# Reading a Charged, Greasy Strand: Binder Lessons on a BrnT Toxin

The target is a BrnT family toxin from the Rhizobium/Agrobacterium group; BrnT proteins are the toxin half of a bacterial toxin–antitoxin pair.

Target sequence: MKITFDETKRAKTLRERQLDMAHLTIDFFEHATVFEARDDRFMAIGEFDGLAVTVIFKFLGTEAISVISFRRASRKERTWI

The chemical problem is a mixed surface. Along one target strand, greasy residues (Val34, Phe35, Ala37) alternate with charged ones (Glu36, Arg38). Nearby lie Met43, Ile56 and Phe59, the acids Asp39 and Glu77, the bases Arg41 and Arg71, and Trp80. A binder must bury the greasy parts without leaving the charges unanswered.

The binder is an antibody Fv with a heavy chain (HC) and a light chain (LC). Residues are numbered sequentially along each chain as shown, not by an antibody scheme.

Starting design, the first reference: VH: QVQLVQSGAEVKETGESLNISCKVSGNDTSIGGISWVRQMPGNGLEWMGRIDPYFDSLNYRPSFQGHVTISADKSTSTAYLQWRSLKASDTAMYYCARLGVIRRTRGGVSPDPDIWGQGTMVTVSS VL: EIVMTQSPLTLPVTPGAPASISCRSSQSLLSYFGDDYLDWYLQKPGQSPQLLIYLASNRYSGVPDRFSGSGSGTDFTLKISRVEAEDVGVYYCMQYVSLDDFGQGTRLEIK

Folding the sequences together gives this model.
């Protein structure tokens, strides 16, 4: 499985949040709690570099995912880790 | 413990506007959106659309887009279904629902609660 | 667009007899996780719909074990091993791969 993202969004996220989408790995997703929101949206909540984070993503066919958002987990979201 | 409570039955005339509501009550920690489902008399269920303020998403079944407006007010935990100009064919029962979200962990798969409102009957006379 | 087709549309059943309802989708409903995004609902007379089966084969909380779901990809079946009077109503399959969409419904009747 391949992890993809929009480069403009990656740069903005890195600049504003100090989180780099390019550093997300399959291991993160395998250990995360995954919520299957309707409308082709998924939310992974887990630990990344010692931080509680939330990743919004969608599937691109059967072989890849697209990371849409990468941020610190909210207080409410941390209850799901 | 979470309930979806819909506004009361409506009797309207063709051409009138209408706004019906669906309030989420209880200790709601859910991340699912609110769907609207139409059931015309004697007919099956038709999914109309869903609003999810958590993901900032709003999706309509194409046949309903432009005819109805789905909206939500986060401060009151209320979703709305609105018509600017009712047609006789809008006579139906309307349900709101929080269709269950699937949680996946290393320990397995479980659904969040699947919750439906009681329905709002809308009757449109010509 | 994914087309959902149920058969039969009307199912008269003698009490205590088994029942089987078919649902076919125009596209695969298989998720990346290996499950199928296919739920089964029952709407009893005068009531809101209620979830019976999620992800094709899992019984929802409180659903009797006489209900079972099976199938994968495009072909799904709901079975009731022994129909009871309280099972009367309309059964719907629903996909949520692309928007949500219900089948036409199968009305189960006691004959």
């Amino acid at each position: 499985m391949k992890i993809t993202f929009d480069e403009t969004k990656r740069a903005k996220t890195l600049r504003e949040r100090q989180l780099d989408m390019a550093h997300l790995t399959i291991d993160f997703f395998e250990h995360a709690t995954v919520f299957e929101a309707r409308d082709d949206r998924f939310m992974a909540i887990g630990e990344f570099d010692g931080l509680a984070v939330t990743v919004i993503f969608k599937f691109l066919g059967t072989e890849a995912i697209s990371v849409i958002s990468f941020r610190r987990a909210s207080r409410k979201e941390r209850t799901w880790i | 413990q979470v309930q979806l409570v819909q506004s009361g039955a409506e009797v309207k005339e063709t051409g009138e506007s209408l706004n019906i509501s669906c309030k989420v009550s209880g200790n709601d920690t859910s991340i699912g959106g609110i769907s609207w489902v139409r059931q015309m008399p004697g007919n099956g269920l038709e999914w109309m659309g869903r609003i999810d303020p958590y993901f900032d998403s709003l999706n309509y079944r194409p046949s309903f887009q432009g005819h109805v407006t789905i909206s939500a007010d986060k401060s009151t935990s209320t979703a709305y279904l609105q018509w600017r100009s009712l047609k006789a064919s809008d006579t139906a029962m309307y349900y709101c629902a929080r269709l269950g979200v699937i949680r996946r962990t290393r320990g397995g798969v479980s659904p969040d609660p699947d919750i439906w409102g009681q329905g709002t009957m809308v009757t449109v006379s010509s | 667009e994914i087309v959902m087709t149920q058969s039969p549309l009307t199912l008269p059943v003698t009490p205590g007899a088994p029942a089987s309802i078919s649902c076919r989708s125009s596209q695969s409903l298989l998720s990346y996780f290996g499950d199928d995004y296919l739920d089964w609902y029952l709407q009893k007379p005068g009531q809101s719909p209620q979830l019976l089966i999620y992800l094709a084969s899992n019984r929802y909380s409180g659903v009797p074990d006489r209900f079972s779901g099976s199938g994968s990809g495009t072909d799904f079946t709901l079975k009731i091993s022994r129909v009871e009077a309280e099972d009367v109503g309309v059964y719907y399959c629903m996909q949520y791969v692309s928007l949500d969409d219900f089948g036409q419904g199968t009305r189960l009747e006691i004959k």

Both the structures and the binding changes are computed: a model judges predicted interfaces, and nothing here is measured. Whether any of these designs really binds is unknown.

## 1. HC N59D/L99M

Asn59, in CDR-H2, hydrogen-bonds to the target's Asp39. Leu99, in CDR-H3, packs against the target's Arg38. The edits make the first residue acidic and swap the second for another greasy side chain.

Under N59D/L99M, the predicted affinity of this binder moves downward, and the reference stays. The model gives no reliable placement for either new side chain. A likely contributor is charge: Asp59 would put an acid near the acidic Asp39.

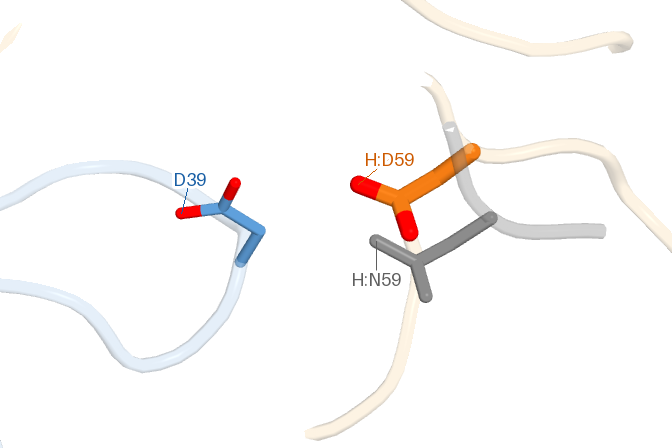
Close-up of HC N59D with the target's Asp39; the old side chain is gray, the new one orange and the target blue. These views use one predicted model apiece and draw its polar contacts as dashes; the text follows the consensus of the predictions, so the two can differ.

## 2. HC F55V/I102V

Phe55, in CDR-H2, packs on the target's Ala37, Met43 and Ile56. Ile102, in CDR-H3, packs on Glu36 and pairs with it backbone to backbone. Both edits install the smaller valine.

With F55V/I102V installed, the binder is predicted to prove far inferior, so the reference is unchanged. The new contacts cannot be read with confidence. Lost bulk is the probable theme, most of all where an aromatic ring becomes valine, but the two edits are not separated.

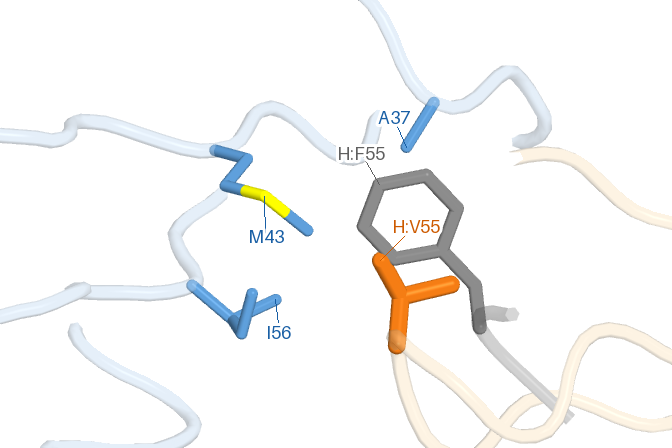
Close-up of HC F55V with the target's Ala37, Met43 and Ile56.

## 3. LC F33L/Y96G

Phe33, in CDR-L1, packs on the target's Glu36, Phe42 and Phe59. Tyr96, in CDR-L3, packs on Arg38. One edit trades an aromatic ring for leucine; the other removes a side chain altogether.

Due to F33L/Y96G, the modelled interaction is plainly undermined, and the reference holds. Neither replacement has a dependable pose. Both edits remove an aromatic ring from the interface, which may be the shared cost.

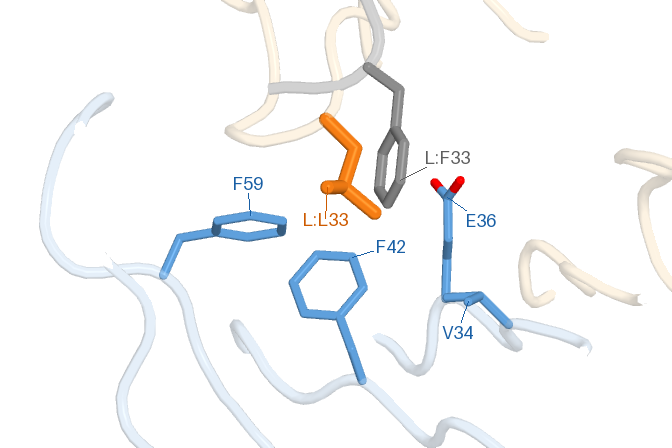
Close-up of LC F33L, laid onto the earlier design's pose, with the target's Val34, Glu36, Phe42 and Phe59.

## 4. HC G100S/R103L

Both positions are in CDR-H3. Gly100 uses its backbone to hydrogen-bond with the target's Arg38, while Arg103 packs on Phe35 and Trp80. The edits give position 100 a small polar side chain and replace the arginine with neutral leucine.

G100S/R103L yields a binder that, compared to the reference, is predicted to grip the target less firmly. The reference remains. The new arrangement is unresolved, so the contacts do not say which edit matters more. Leucine is greasy but shorter than arginine, and may not cover the same surface.

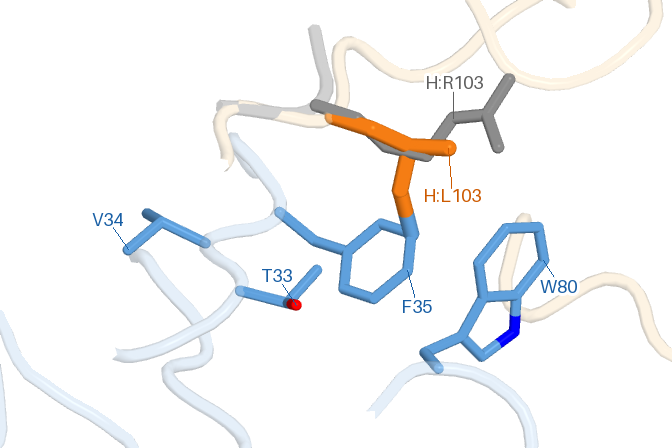
Close-up of HC R103L with the target's Thr33, Val34, Phe35 and Trp80.

## 5. HC R50E/F55D

Both residues are in CDR-H2. Arg50 forms a salt bridge with the target's Asp39 and packs on Arg38, despite the like charge there. Phe55 fills the greasy patch of Ala37, Met43 and Ile56. Each edit installs an acid.

Relative to the reference, R50E/F55D seems to strongly disfavor predicted complex formation, and is not carried forward. No trustworthy new contacts emerge. Plausibly, Glu50 meets Asp39 with the wrong charge while Asp55 brings a charge to a greasy patch.

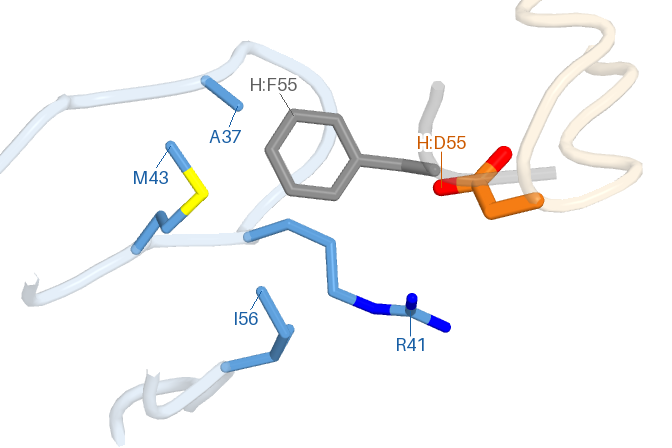
Close-up of HC F55D, laid onto the earlier design's pose, with the target's Ala37, Arg41, Met43 and Ile56.

## 6. HC I102R/T105S

In CDR-H3, Ile102 packs on the target's Glu36 and shares a backbone-to-backbone hydrogen bond with it. Thr105 packs on Thr33. The edits put a long, charged side chain at 102 and trim a methyl group at 105.

Looking at I102R/T105S, the predicted call is reduced binding, and the reference stands. The new side chains cannot be placed confidently. Arginine near Glu36 might look attractive on charge alone, so the contacts leave this result unexplained.

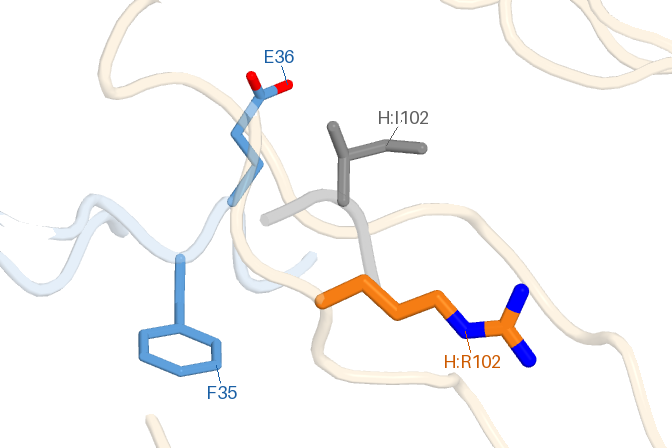
Close-up of HC I102R, laid onto the earlier design's pose, with the target's Phe35 and Glu36.

## 7. LC Y37E/Y96L

Tyr37, in CDR-L1, packs on the target's Glu36 and hydrogen-bonds to it. Tyr96, in CDR-L3, packs on Arg38. The edits install an acid and an aliphatic side chain.

Under Y37E/Y96L, the predicted affinity moves downward, and the reference is retained. The pose is too uncertain to list new contacts. Glu37 would probably face the target's Glu36 as a like charge.

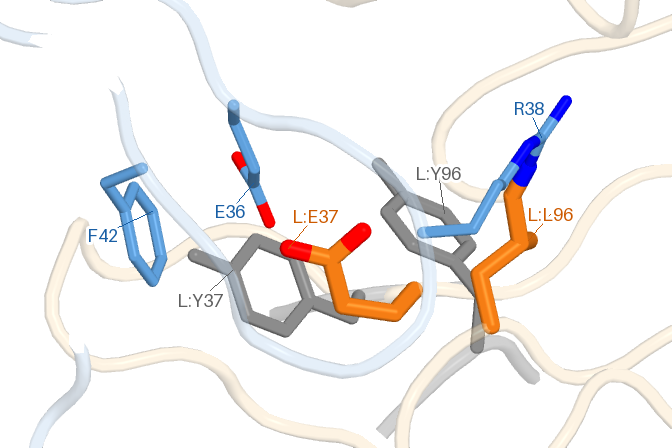
Close-up of LC Y37E and Y96L with the target's Glu36, Arg38 and Phe42.

## 8. HC R50Y/R104Y

Arg50, in CDR-H2, salt-bridges to the target's Asp39. Arg104, in CDR-H3, salt-bridges to Glu36 and pairs backbone to backbone with Val34. Both become tyrosine.

With R50Y/R104Y installed, the binder is predicted to prove far inferior; the reference does not change. The tyrosines have no settled pose. Tyrosine is polar but uncharged, so neither edit can preserve its salt bridge, a reasonable explanation for the size of the drop.

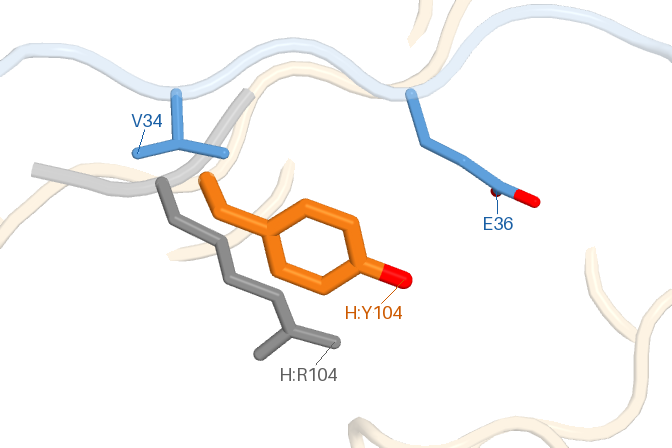
Close-up of HC R104Y with the target's Val34 and Glu36.

## 9. HC Y54W/L99K

Tyr54, in CDR-H2, packs on the target's Met43 and Glu77. Leu99, in CDR-H3, packs on Arg38. The edits bring in a larger aromatic ring and a basic side chain.

Due to Y54W/L99K, the predicted interaction is severely undermined, and the reference stays in place. No firm contacts can be assigned afterward. Lys99 near Arg38 would set base against base, though the share owed to Trp54 is unknown.

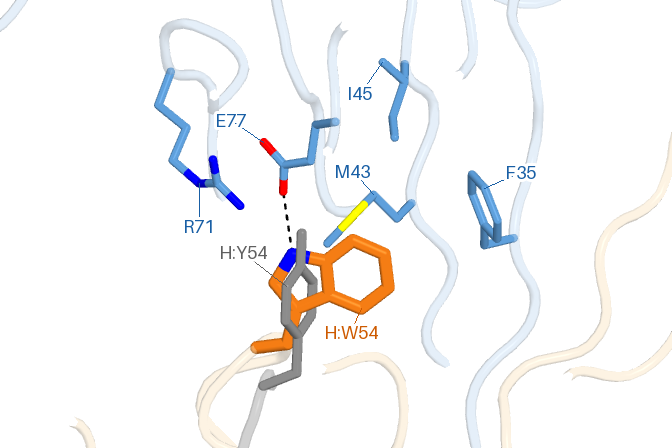
Close-up of HC Y54W with the target's Phe35, Met43, Ile45, Arg71 and Glu77.

## 10. HC S30P/T105G

Ser30, in CDR-H1, makes only slight contact with the target's Lys76. Thr105, in CDR-H3, packs on Thr33. The edits introduce a rigid proline and remove the threonine side chain.

S30P/T105G yields a binder that, compared to the reference, is predicted to grip the target about as firmly; it is not adopted. Pro30 now grazes Met43 and Glu77, while Gly105 has no lasting contact. Packing by Leu99 on Arg38, and by Val101 and Ile102 on Glu36, also disappears. Why these losses carry no visible net cost is unclear.

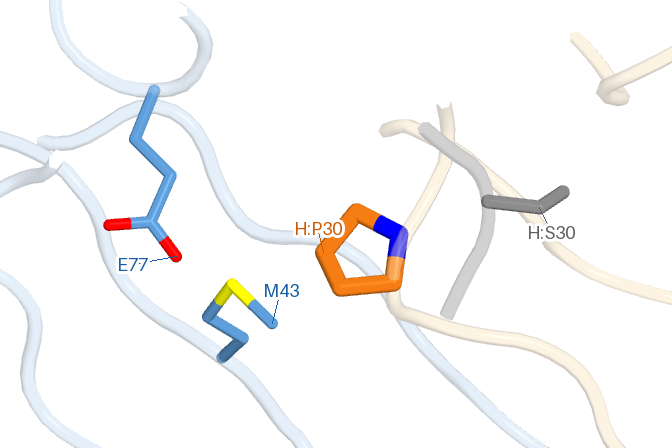
Close-up of HC S30P, with the old binder laid onto the new pose and the target's Met43 and Glu77 drawn.

## 11. HC I31G/R103G

Ile31, in CDR-H1, packs on the target's Phe35 and Met43. Arg103, in CDR-H3, packs on Phe35 and Trp80. Both side chains are removed.

Relative to the reference, I31G/R103G seems to disfavor predicted complex formation, so the reference continues. The resulting pose is not dependable. Glycine has no side chain to cover Phe35, which both original residues touch; that lost coverage is the likely problem.

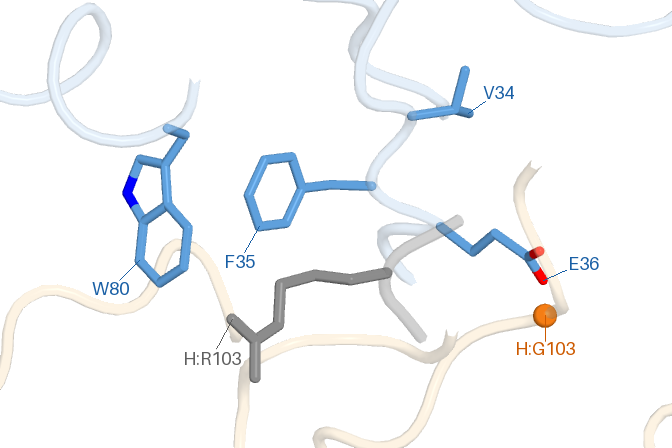
Close-up of HC R103G, laid onto the earlier design's pose, with the target's Val34, Phe35, Glu36 and Trp80.

## 12. HC F55D/L99Y

Phe55, in CDR-H2, again covers the target's Ala37, Met43 and Ile56, and Leu99, in CDR-H3, packs on Arg38. This mutant pairs an acid at 55 with an aromatic ring at 99.

Looking at F55D/L99Y, the predicted call is much weaker binding, and the reference survives. Neither new side chain is placed reliably. An acid on a greasy patch is again a sensible suspect, but Tyr99 may contribute.

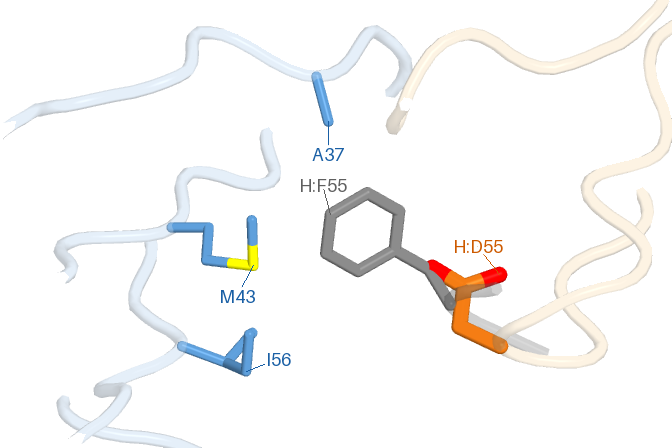
Close-up of HC F55D, laid onto the earlier design's pose, with the target's Ala37, Met43 and Ile56.

## 13. HC T29S/G107D

Thr29, in CDR-H1, lightly touches the target's Lys76 and Trp80. Gly107, in CDR-H3, has no steady target contact. The edits trim a methyl group and add an acid.

Under T29S/G107D, the predicted affinity moves sharply upward, and this mutant becomes the new reference. Ser29 still only grazes Trp80, and Asp107 touches nothing steadily. The gains lie elsewhere: HC Tyr54 hydrogen-bonds to Arg71 and packs on Trp80, and the HC Arg103 side chain hydrogen-bonds to Trp80's backbone. How the edits bring this about is not evident from the contacts.

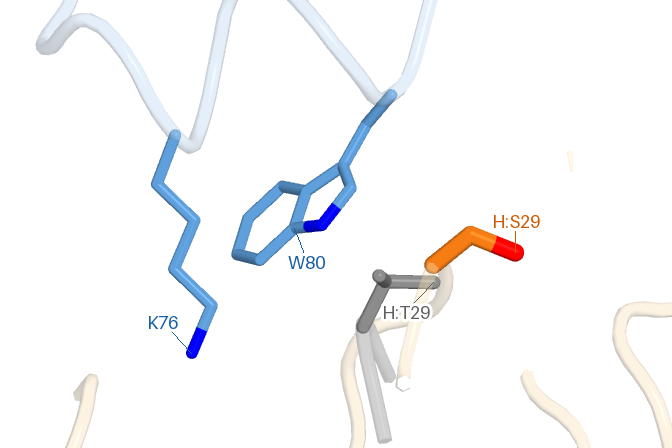
Close-up of HC T29S with the target's Lys76 and Trp80.

## 14. HC G108S/P113S

Gly108 and Pro113 are both in CDR-H3, and neither makes steady contact with the target. Both become serine, small and polar.

With G108S/P113S installed, the binder is predicted to prove superior, and it becomes the reference. The serines still do not touch the target steadily. Instead, HC Phe55 packs on Arg41, HC Arg106 hydrogen-bonds to His31, and LC Phe33 packs on Val34. An indirect effect on the loop is possible, but the contacts do not establish it.

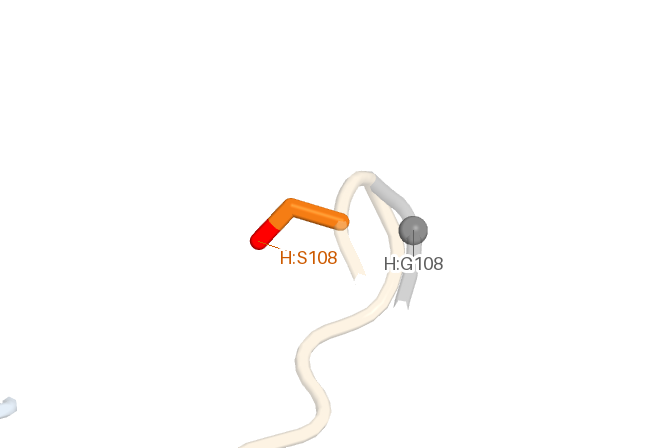
Close-up of HC G108S, with no target residue close enough to be drawn.

## 15. HC V101R/R106Y

Both residues are in CDR-H3. Val101 packs on the target's Phe35, Glu36 and Ala37; Arg106 packs on His31 and hydrogen-bonds to it. The edits put a charge at 101 and remove one at 106.

Due to V101R/R106Y, the predicted interaction is badly undermined, and the reference is kept. The model does not settle on new contacts. A bulky, charged Arg101 probably suits the space beside Phe35 and Ala37 poorly.

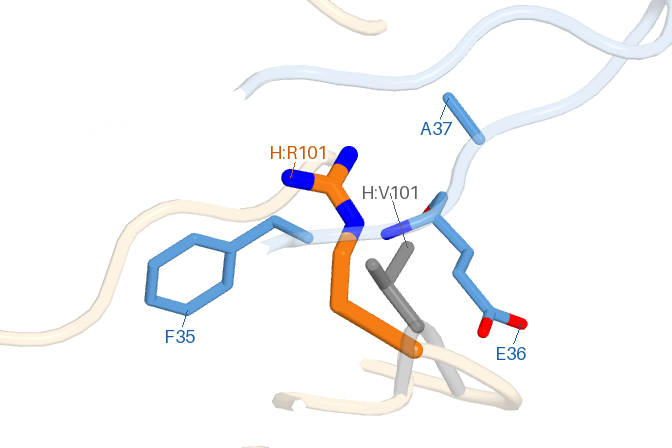
Close-up of HC V101R with the target's Phe35, Glu36 and Ala37.

## 16. HC N27D with LC Y96G

HC Asn27, in CDR-H1, has no steady target contact. LC Tyr96, in CDR-L3, packs on the target's Arg38. One edit adds an acid; the other deletes an aromatic side chain.

HC N27D/LC Y96G yields a binder that, compared to the reference, is predicted to grip the target far less firmly. The reference stays. Asp27 remains out of contact, and Gly96 merely brushes Arg38. HC Phe55 gains packing on Phe42 and HC Arg104 on Val34, but HC Tyr54 loses its hydrogen bond to Glu77 and HC Val101 its packing on Ala37. Losing the ring over Arg38 is a likely part of the cost.

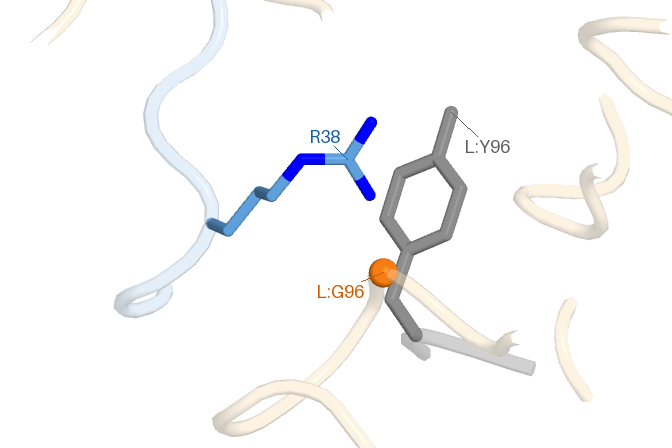
Close-up of LC Y96G with the target's Arg38.

## 17. HC T105S with LC Y32T

HC Thr105, in CDR-H3, packs on the target's Thr33. LC Tyr32, in CDR-L1, packs on Phe59, Gly61 and Thr62. Both edits install smaller side chains.

Relative to the reference, HC T105S/LC Y32T seems to strongly disfavor predicted complex formation, and is set aside. Ser105 lightly touches Val34 and Phe35; Thr32 has no steady contact. HC Asp28 now packs on Lys76, HC Asp56 on Ile68, and HC Phe55 makes a backbone hydrogen bond to Arg41. Against that, HC Ile31 loses Phe35 and Met43, and HC Tyr54 loses Met43. Threonine is probably too small to replace Tyr32's reach.

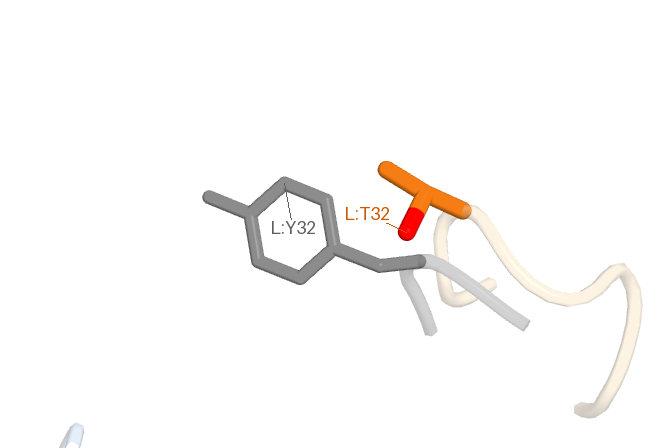
Close-up of LC Y32T, with the old binder laid onto the new pose and no target residue close enough to be drawn.

## 18. HC D52N/Y54R

Both residues are in CDR-H2. Asp52 has no steady target contact. Tyr54 packs on the target's Met43 and hydrogen-bonds to Arg71 and Glu77. The edits neutralize an acid and replace an aromatic ring with a base.

Looking at D52N/Y54R, the predicted call is improved binding, and this mutant becomes the reference. Asn52 still makes no steady contact. Arg54 forms a salt bridge with Glu77, although it also sits near the like-charged Arg71, and HC Ser29 now packs on Trp80. The new charge pairing may outweigh the lost tyrosine contacts, but D52N is not tested alone.

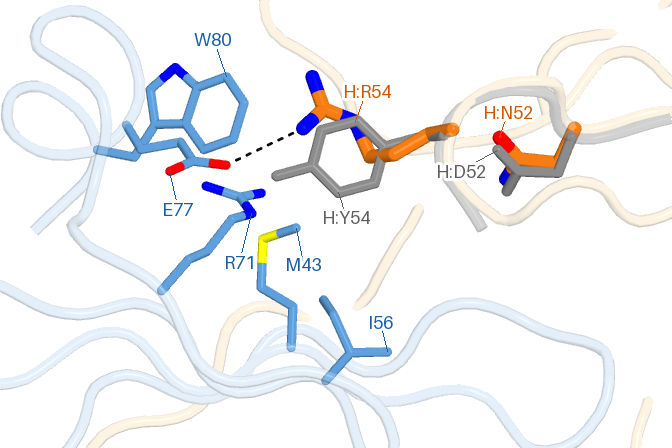
Close-up of HC Y54R and D52N with the target's Met43, Ile56, Arg71, Glu77 and Trp80.

## The overall best

The last mutant is the overall best, predicted to bind far better than the starting design. It carries HC T29S, D52N, Y54R, G107D, G108S and P113S, with the light chain unchanged.

Final design: VH: QVQLVQSGAEVKETGESLNISCKVSGNDSSIGGISWVRQMPGNGLEWMGRINPRFDSLNYRPSFQGHVTISADKSTSTAYLQWRSLKASDTAMYYCARLGVIRRTRDSVSPDSDIWGQGTMVTVSS VL: EIVMTQSPLTLPVTPGAPASISCRSSQSLLSYFGDDYLDWYLQKPGQSPQLLIYLASNRYSGVPDRFSGSGSGTDFTLKISRVEAEDVGVYYCMQYVSLDDFGQGTRLEIK

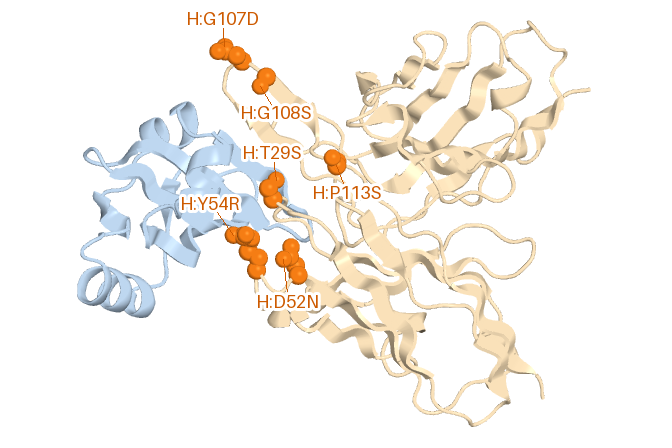
The whole final complex, with the target pale blue, the binder pale orange and the side chains that differ from the start as orange spheres.

## What this target wants from a binder

The predictions favor a greasy core framed by matched charges. At HC 55, keep phenylalanine: valine and aspartate both appear in much weaker mutants, always alongside another edit. HC Ile31 and Val101 also cover the Phe35 region, where glycine at 31 and arginine at 101 fare poorly in combination. HC Leu99 is best left alone, since methionine, lysine and tyrosine all accompany losses.

For charge, keep HC Arg50 facing Asp39 and HC Arg104 facing Glu36. Arginine at HC 54 looks favorable opposite Glu77, with the caveat that it arrives together with D52N. HC Arg103 also merits keeping, as neither leucine nor glycine serves in its place. Avoid acids facing Asp39 or Glu36.

On the light chain, the predictions favor aromatic residues at 32, 33, 37 and 96. Asp39 and Asp100 of that chain salt-bridge to the target's Arg38; they are never varied, so their importance is inferred from contacts alone.

HC 105 is less clear. Glycine there is tolerated alongside S30P, while serine appears only in weaker mutants whose partner edits may be to blame.

Finally, do not ignore residues outside the contact surface. Edits at HC 107, 108 and 113 belong to improved mutants without touching the target steadily. They are worth exploring, but their mechanism remains open, and the pairs do not show which edit helps.